# Mutating a minibinder against a JAB-like toxin 1 domain

The target is a JAB-like toxin 1 domain-containing protein from Chryseobacterium.

Target sequence: MILFLYNGKELNYFHFLAVNTNKEWNYSKLFKDGIFGDTTLYLITSQHRIGDVTTHGIPENYAKNGYTWLETGHSHPFGFLMKESGYFSTNWPSGFNSSGTIKPGDGDRKTFENNKAIMPEKAWIFLPTQQNPNIIYYNDKKFWFPNQNKENVHQ

Starting binder sequence: MKKYYGPFGPLTEEDLDKIKNLDEDEKEKLKDELEKRYRKRLEENKDYYKDVTEEELEKFVEEFKDEHPDLVEALENYKKFLKELKQ

Predicted structure:
């Protein structure tokens, strides 16, 4: 786990890792106000363990202990260059079919659903192999792309 | 069937079958093509971390490399990419 208390570049470090490795990386931003000052935590975790979902429970534990979970997302690397890790990811969150319908079972969708009381309103997936769109949002019911202009559709 | 979202979408069973049937010359051409696609991906995404200097990345990697050895590979890939951009 990589923990930043503050430096203003934490998302940039996440993107560096997501682009330059064949691993999934998780990013979480959490906030706690206090009488003696506020605390912002930035958590970057390594690839998911077998049998665990996106975060290994770390930001969940902070959220259950007085932190507000402001933002969370993870990267989906893919391609046969990932064969050494034994992992293949899709361009959309697990727990959905590519059409956007719900697929039963464990995965990103189910993890969101199980933690809905503490999750942000949405999570995101960063796609280092795409340029536009390179982000997908999701929750326990759907996934969606950011708005696209019409030039991206025709390119 | 390829995925809609890009040139590298998740590997299909068909993709794996094509790869295993390549001879050595074909495998070498594929490695060259994949390296070109990786470089293109780095170029397309460089703006996400352009505000982080190489020195800052080195310090970040040095601090966490024992827990996350993948950081060393990430930095080496990035340095190789930067040298190739200057050519």

All structures and binding effects here are computed predictions, and none is an experimental finding.

## The binder's first loop and middle helices

The first candidate changes binder tyrosine 5 to phenylalanine, tyrosine 48 to methionine, valine 52 to alanine and leucine 57 to glutamate. Tyr5 has no steady contact, Tyr48 hydrogen-bonds to target Asn12 and Asn134, and Val52 and Leu57 flank target Tyr13. Do these mutations do anything to binding?

Yes, they weaken predicted binding, and no reliable pose emerges. Lost hydrophobic contact and a charge replacing Leu57 are plausible causes, but the four effects cannot be separated.

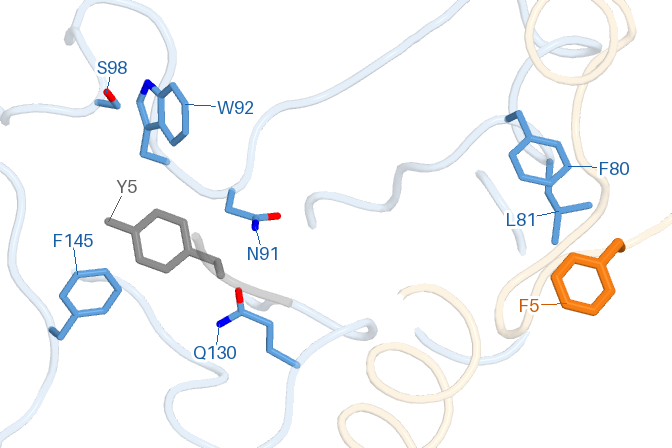
Tyrosine 5 to phenylalanine, overlaid on the parent's pose near target Trp92 and Phe145, with the old side chain gray, the new orange and target residues blue. In every panel, a dashed line is a polar contact in that particular model; a bond that most other predictions lack is treated as absent in the text.

Binder Leu11 rests against target Gly79 and Phe80, while Glu56 forms a salt bridge with target Lys9. Does a candidate changing leucine 11 to valine and glutamate 56 to tyrosine bind more tightly than the parent sequence, the best design so far?

No, it is predicted to bind less tightly, and its placement is uncertain. Valine has less reach and tyrosine cannot form a salt bridge, so either might contribute.

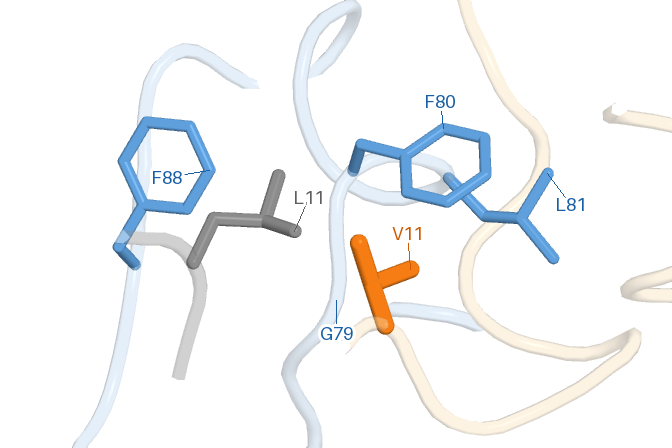
Leucine 11 to valine, overlaid on the parent's pose beside target Gly79 and Phe80.

Binder Arg41, in helix 2, lies against target Pro128 and Thr129. Is binding lower or higher after mutating arginine 41 to isoleucine and the Lys9 partner, glutamate 56, to methionine?

Neither: predicted binding is essentially the same, and the parent stays. The pose is unresolved, but the result suggests that the salt bridge is dispensable in this combination.

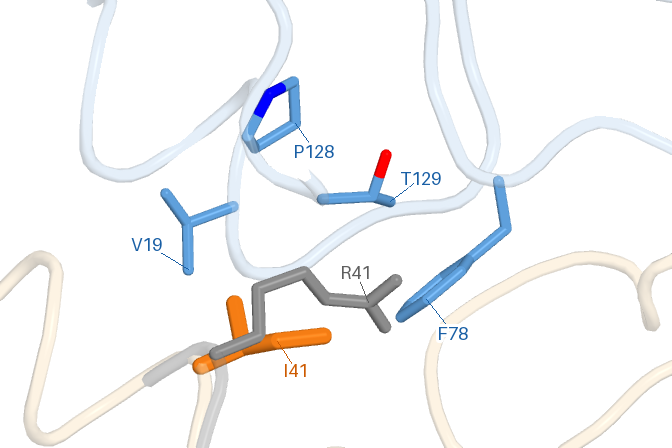
Arginine 41 to isoleucine, near target Pro128 and Thr129.

## The patch around target Tyr13 and Leu17

Binder Phe60, in helix 3, nestles among target Ile2, Phe4, Tyr13 and Leu17. Does mutating phenylalanine 60 to tyrosine do anything to binding?

Yes, it weakens binding in the model, leaving no dependable pose. Tyrosine adds only a hydroxyl, which probably crowds this hydrophobic patch or is buried without a hydrogen-bond partner.

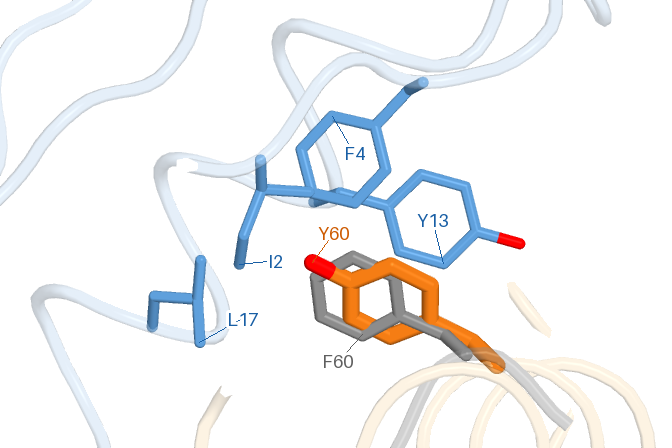
Phenylalanine 60 to tyrosine, among target Ile2, Phe4, Tyr13 and Leu17.

The next candidate pairs phenylalanine 60 to tyrosine with alanine 74 to glutamine, in helix 4, where the alanine touches target Phe16 and Asn20. Does it bind more tightly than the parent sequence?

No, less tightly, according to the prediction, and it cannot be placed with confidence. Glutamine may be too large here, though Tyr60 alone could account for the loss.

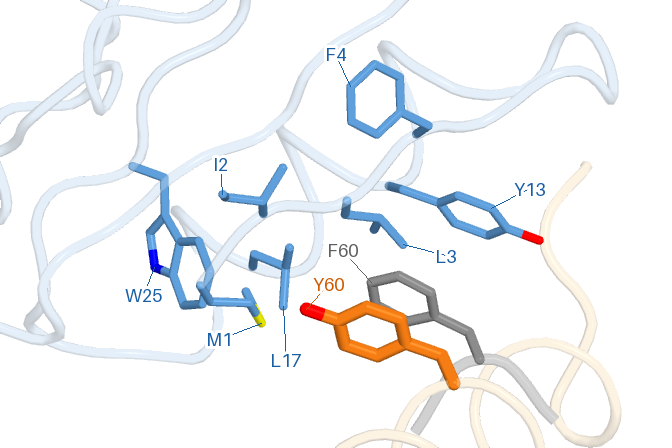
Phenylalanine 60 to tyrosine, with target Phe4, Tyr13 and Leu17 nearby.

## The target's loops and the region around Asn20

Binder Lys3, in the opening loop, makes no lasting contact. Is binding lower or higher after mutating lysine 3 to glutamine?

Computed binding is about the same, so the mutation is not kept. The pose shifts, Gln3 hydrogen-bonds to target Asn91, and binder Arg41 to the backbone of target Thr129. Such bonds may do little more than replace bonds to water.

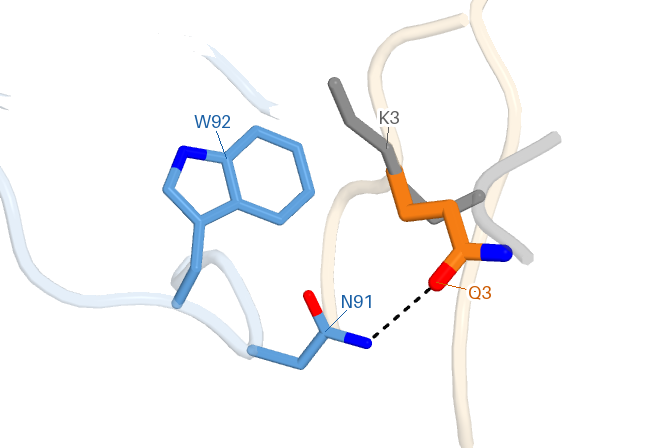
Lysine 3 to glutamine, beside target Asn91 and Trp92.

Binder Leu30 has no steady target contact, whereas Tyr49 covers target Asn12, His15, Phe16 and Val19 and hydrogen-bonds to Asn20. Does mutating leucine 30 to methionine and tyrosine 49 to aspartate affect binding?

Yes, it is expected to weaken it, and no clear pose results. Asp49 is the likelier cause, since a short, charged side chain cannot cover this helix face as a ring does, but it is not tested alone.

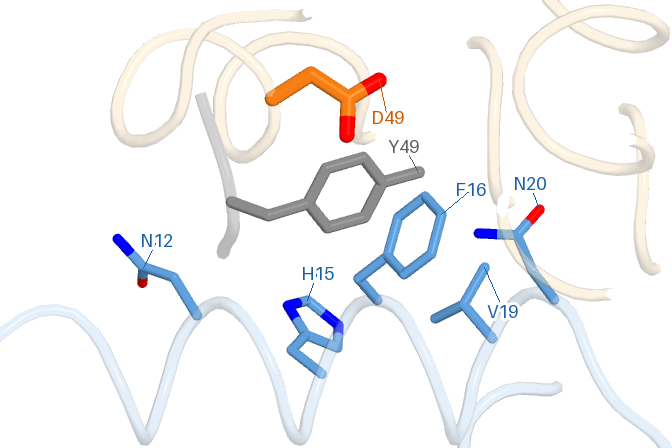
Tyrosine 49 to aspartate, facing target His15, Phe16, Val19 and Asn20.

Binder Phe8 grazes target Phe78 and Gly79, and Asn77 hydrogen-bonds to the backbone of target Asn20. Does a candidate changing phenylalanine 8 to methionine and asparagine 77 to isoleucine bind more tightly than the parent sequence?

No, the model has it binding less tightly, with an uncertain pose. Isoleucine's side chain cannot make that hydrogen bond, although losing the Phe8 ring may also matter.

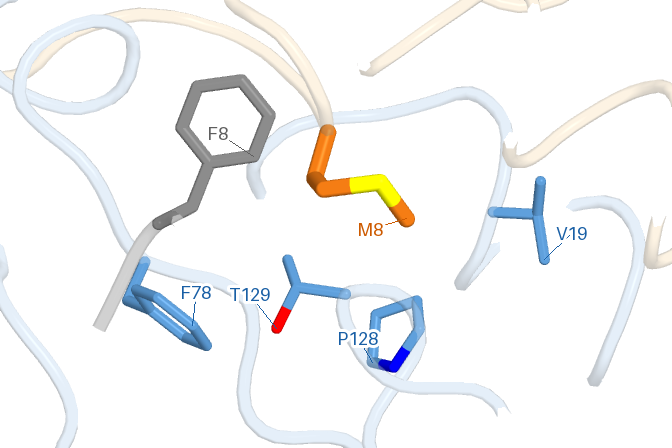
Phenylalanine 8 to methionine, overlaid on the parent's pose near target Phe78 and Thr129.

## The target's N-terminal strand and its surroundings

Binder Tyr38 has no steady partner, and Phe64 leans on target Ile2. Is binding lower or higher after mutating tyrosine 38 to phenylalanine and phenylalanine 64 to leucine?

It is predicted to be lower, and the binder cannot be reliably positioned. Leucine may cover the strand less well than a ring, but the missing Tyr38 hydroxyl could contribute too.

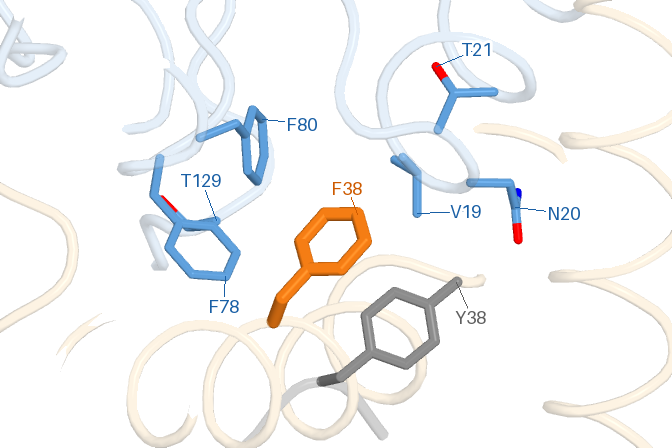
Tyrosine 38 to phenylalanine, near target Val19 and Phe78.

Binder Leu71, in helix 4, sits against target Leu17. Does mutating leucine 71 to glutamate do anything to binding?

Yes, modelled binding weakens, with no trustworthy pose. The likely cost is pushing a carboxylate, which prefers water, against a hydrophobic side chain.

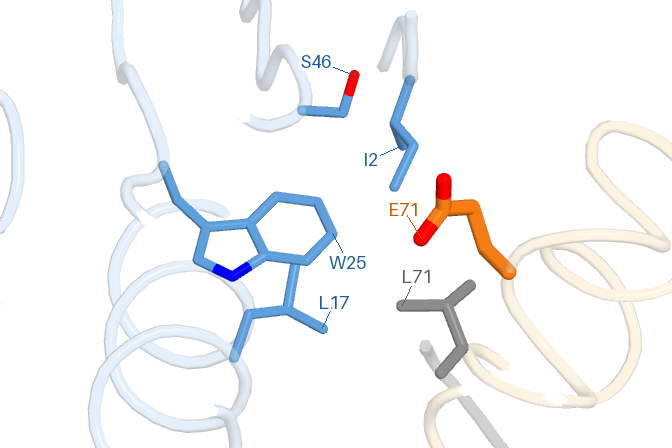
Leucine 71 to glutamate, overlaid on the parent's pose near target Leu17 and Trp25.

Another candidate combines phenylalanine 60 to tyrosine, in the Tyr13 patch, with asparagine 77 to glutamate, at the hydrogen bond to target Asn20. Does it bind more tightly than the parent sequence?

No, the prediction is looser binding and an unsettled pose. Every candidate carrying Tyr60 fares worse, so this says little about Glu77 itself.

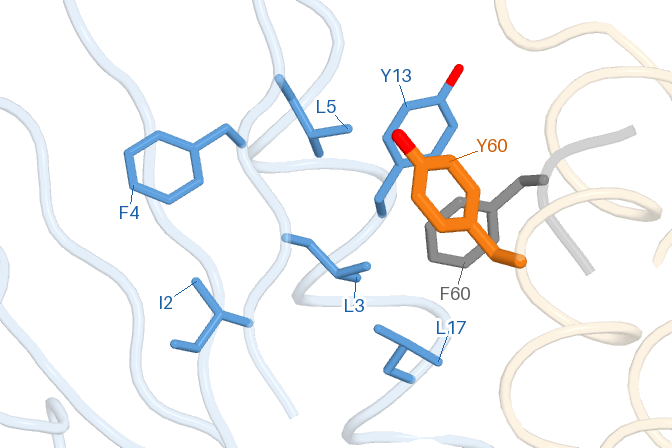
Phenylalanine 60 to tyrosine, beside target Ile2, Tyr13 and Leu17.

Binder Tyr38 lacks a steady contact, and Asn45 touches target Val19 and hydrogen-bonds to the Pro128 backbone. Binder Phe64 and His68 both meet target Ile2, with His68 also bonding to the Met1 backbone. Is binding lower or higher after mutating tyrosine 38 to lysine, asparagine 45 to leucine, phenylalanine 64 to tyrosine and histidine 68 to asparagine?

Higher, the model predicts, and this candidate becomes the parent sequence. In a shifted pose, Tyr64 lies against target Leu3 and Leu5, while Asn68 touches target Met1 and hydrogen-bonds to His48. Leu45 keeps the Val19 contact without the hydrogen bond, and Lys38 finds no steady partner. Binder Phe60 gains target Leu3 and Phe16, though some helix 2 contacts lapse. Better hydrophobic coverage may explain the gain, but no single mutation can be credited.

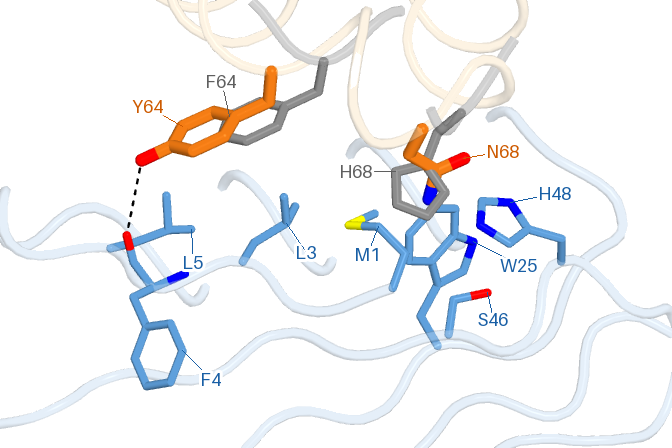
Histidine 68 to asparagine and phenylalanine 64 to tyrosine, beside target Met1, Leu3, Leu5 and His48.

## The interface rim and target Phe78

Binder Pro7 only brushes target Thr129, and Leu85, late in helix 4, has no lasting contact. Does mutating proline 7 to aspartate and leucine 85 to glutamate do anything to binding?

Yes, it strengthens predicted binding, and both mutations are carried forward. Neither new residue steadily touches the target, so their contacts do not explain the gain. The pose shifts, and binder Arg41 reaches target Phe78, Gln131 and the Gln130 backbone, while binder Glu44, Glu56 and Phe60 lose contacts.

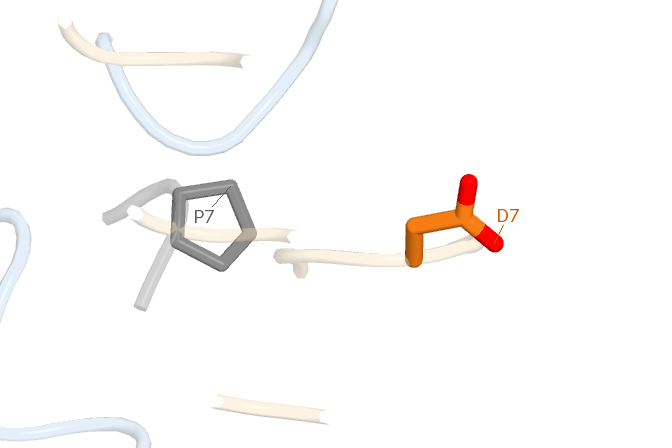
Proline 7 to aspartate, with the old binder overlaid on the new pose and no target residue close enough to draw.

Binder Lys38 now rests against target Phe78. Does a candidate changing lysine 38 to tyrosine, the starting residue, bind more tightly than the parent sequence?

Yes, it is predicted to bind more tightly and becomes the new parent. Tyr38 contacts target Phe78 and Pro128 and hydrogen-bonds to the Val19 backbone. As the pose adjusts, binder Glu13 gains hydrogen bonds to target Ser98, while binder Arg41 and Leu42 leave Phe78. Tyrosine probably suits this site by offering both a ring for the nonpolar surface and a hydroxyl for the backbone. The same residue has no steady contact in the starting design, so its value seems to depend on the pose.

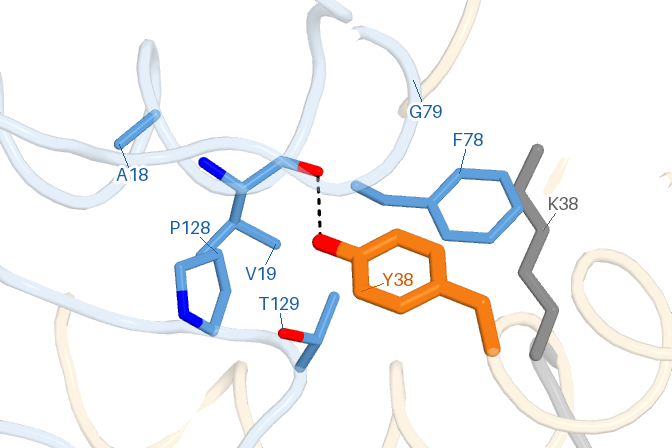
Lysine 38 to tyrosine, among target Val19, Phe78 and Pro128.

Binder Phe81, in helix 4, has no steady target contact. Is binding lower or higher after mutating phenylalanine 81 to valine?

Computed binding is lower, so the parent stays. Val81 makes no steady contact either, but the pose moves, and binder Glu13 loses target Asn97 and Ser98 despite new contacts elsewhere. The ring may support the binder's own fold, holding its helices in position.

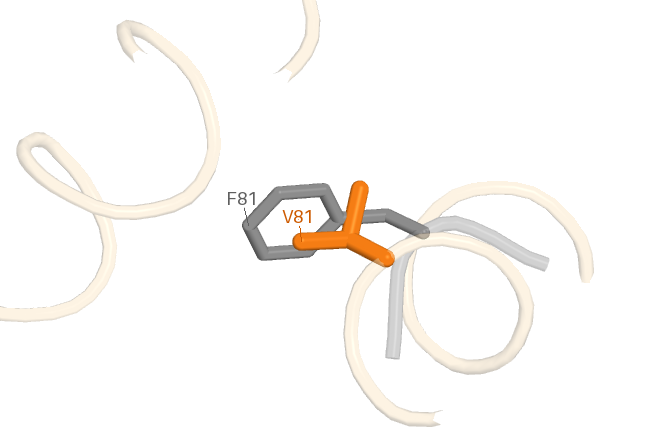
Phenylalanine 81 to valine, with no target residue close enough to draw.

## The whole interface

The best design is the candidate that restores Tyr38. It differs from the start by carrying Asp7, Leu45, Tyr64, Asn68 and Glu85, and it has far better predicted binding, with a confidently modelled interface.

Final binder sequence: MKKYYGDFGPLTEEDLDKIKNLDEDEKEKLKDELEKRYRKRLEELKDYYKDVTEEELEKFVEEYKDENPDLVEALENYKKFLKEEKQ

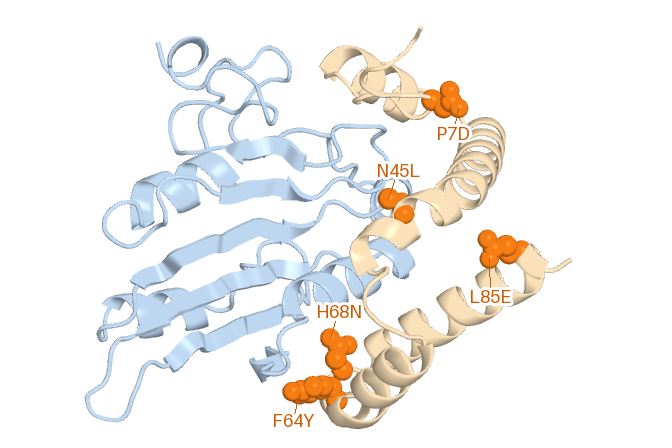
The final complex, with the target pale blue, the binder pale orange and side chains that differ from the start as orange spheres.

What does this target want from a binder?

The predictions favor hydrophobic coverage of the target helix bearing Tyr13, Phe16, Leu17 and Val19, and of neighboring Leu3 and Leu5. Single mutations support phenylalanine at binder position 60, leucine at 71 and tyrosine at 38, where the residue meets target Phe78 and Pro128. Evidence from combined mutations, which is less certain, favors tyrosines at 48, 49 and 64 and aliphatic side chains at 45, 52 and 57. Around these, binder Glu13, Arg41, Asn68 and Asn77 supply modelled hydrogen bonds.

The predictions argue against a hydroxyl on the ring at 60, a negative charge at 71 and probably at 49 or 57, and shrinking Phe81, even though it makes no steady contact with the target.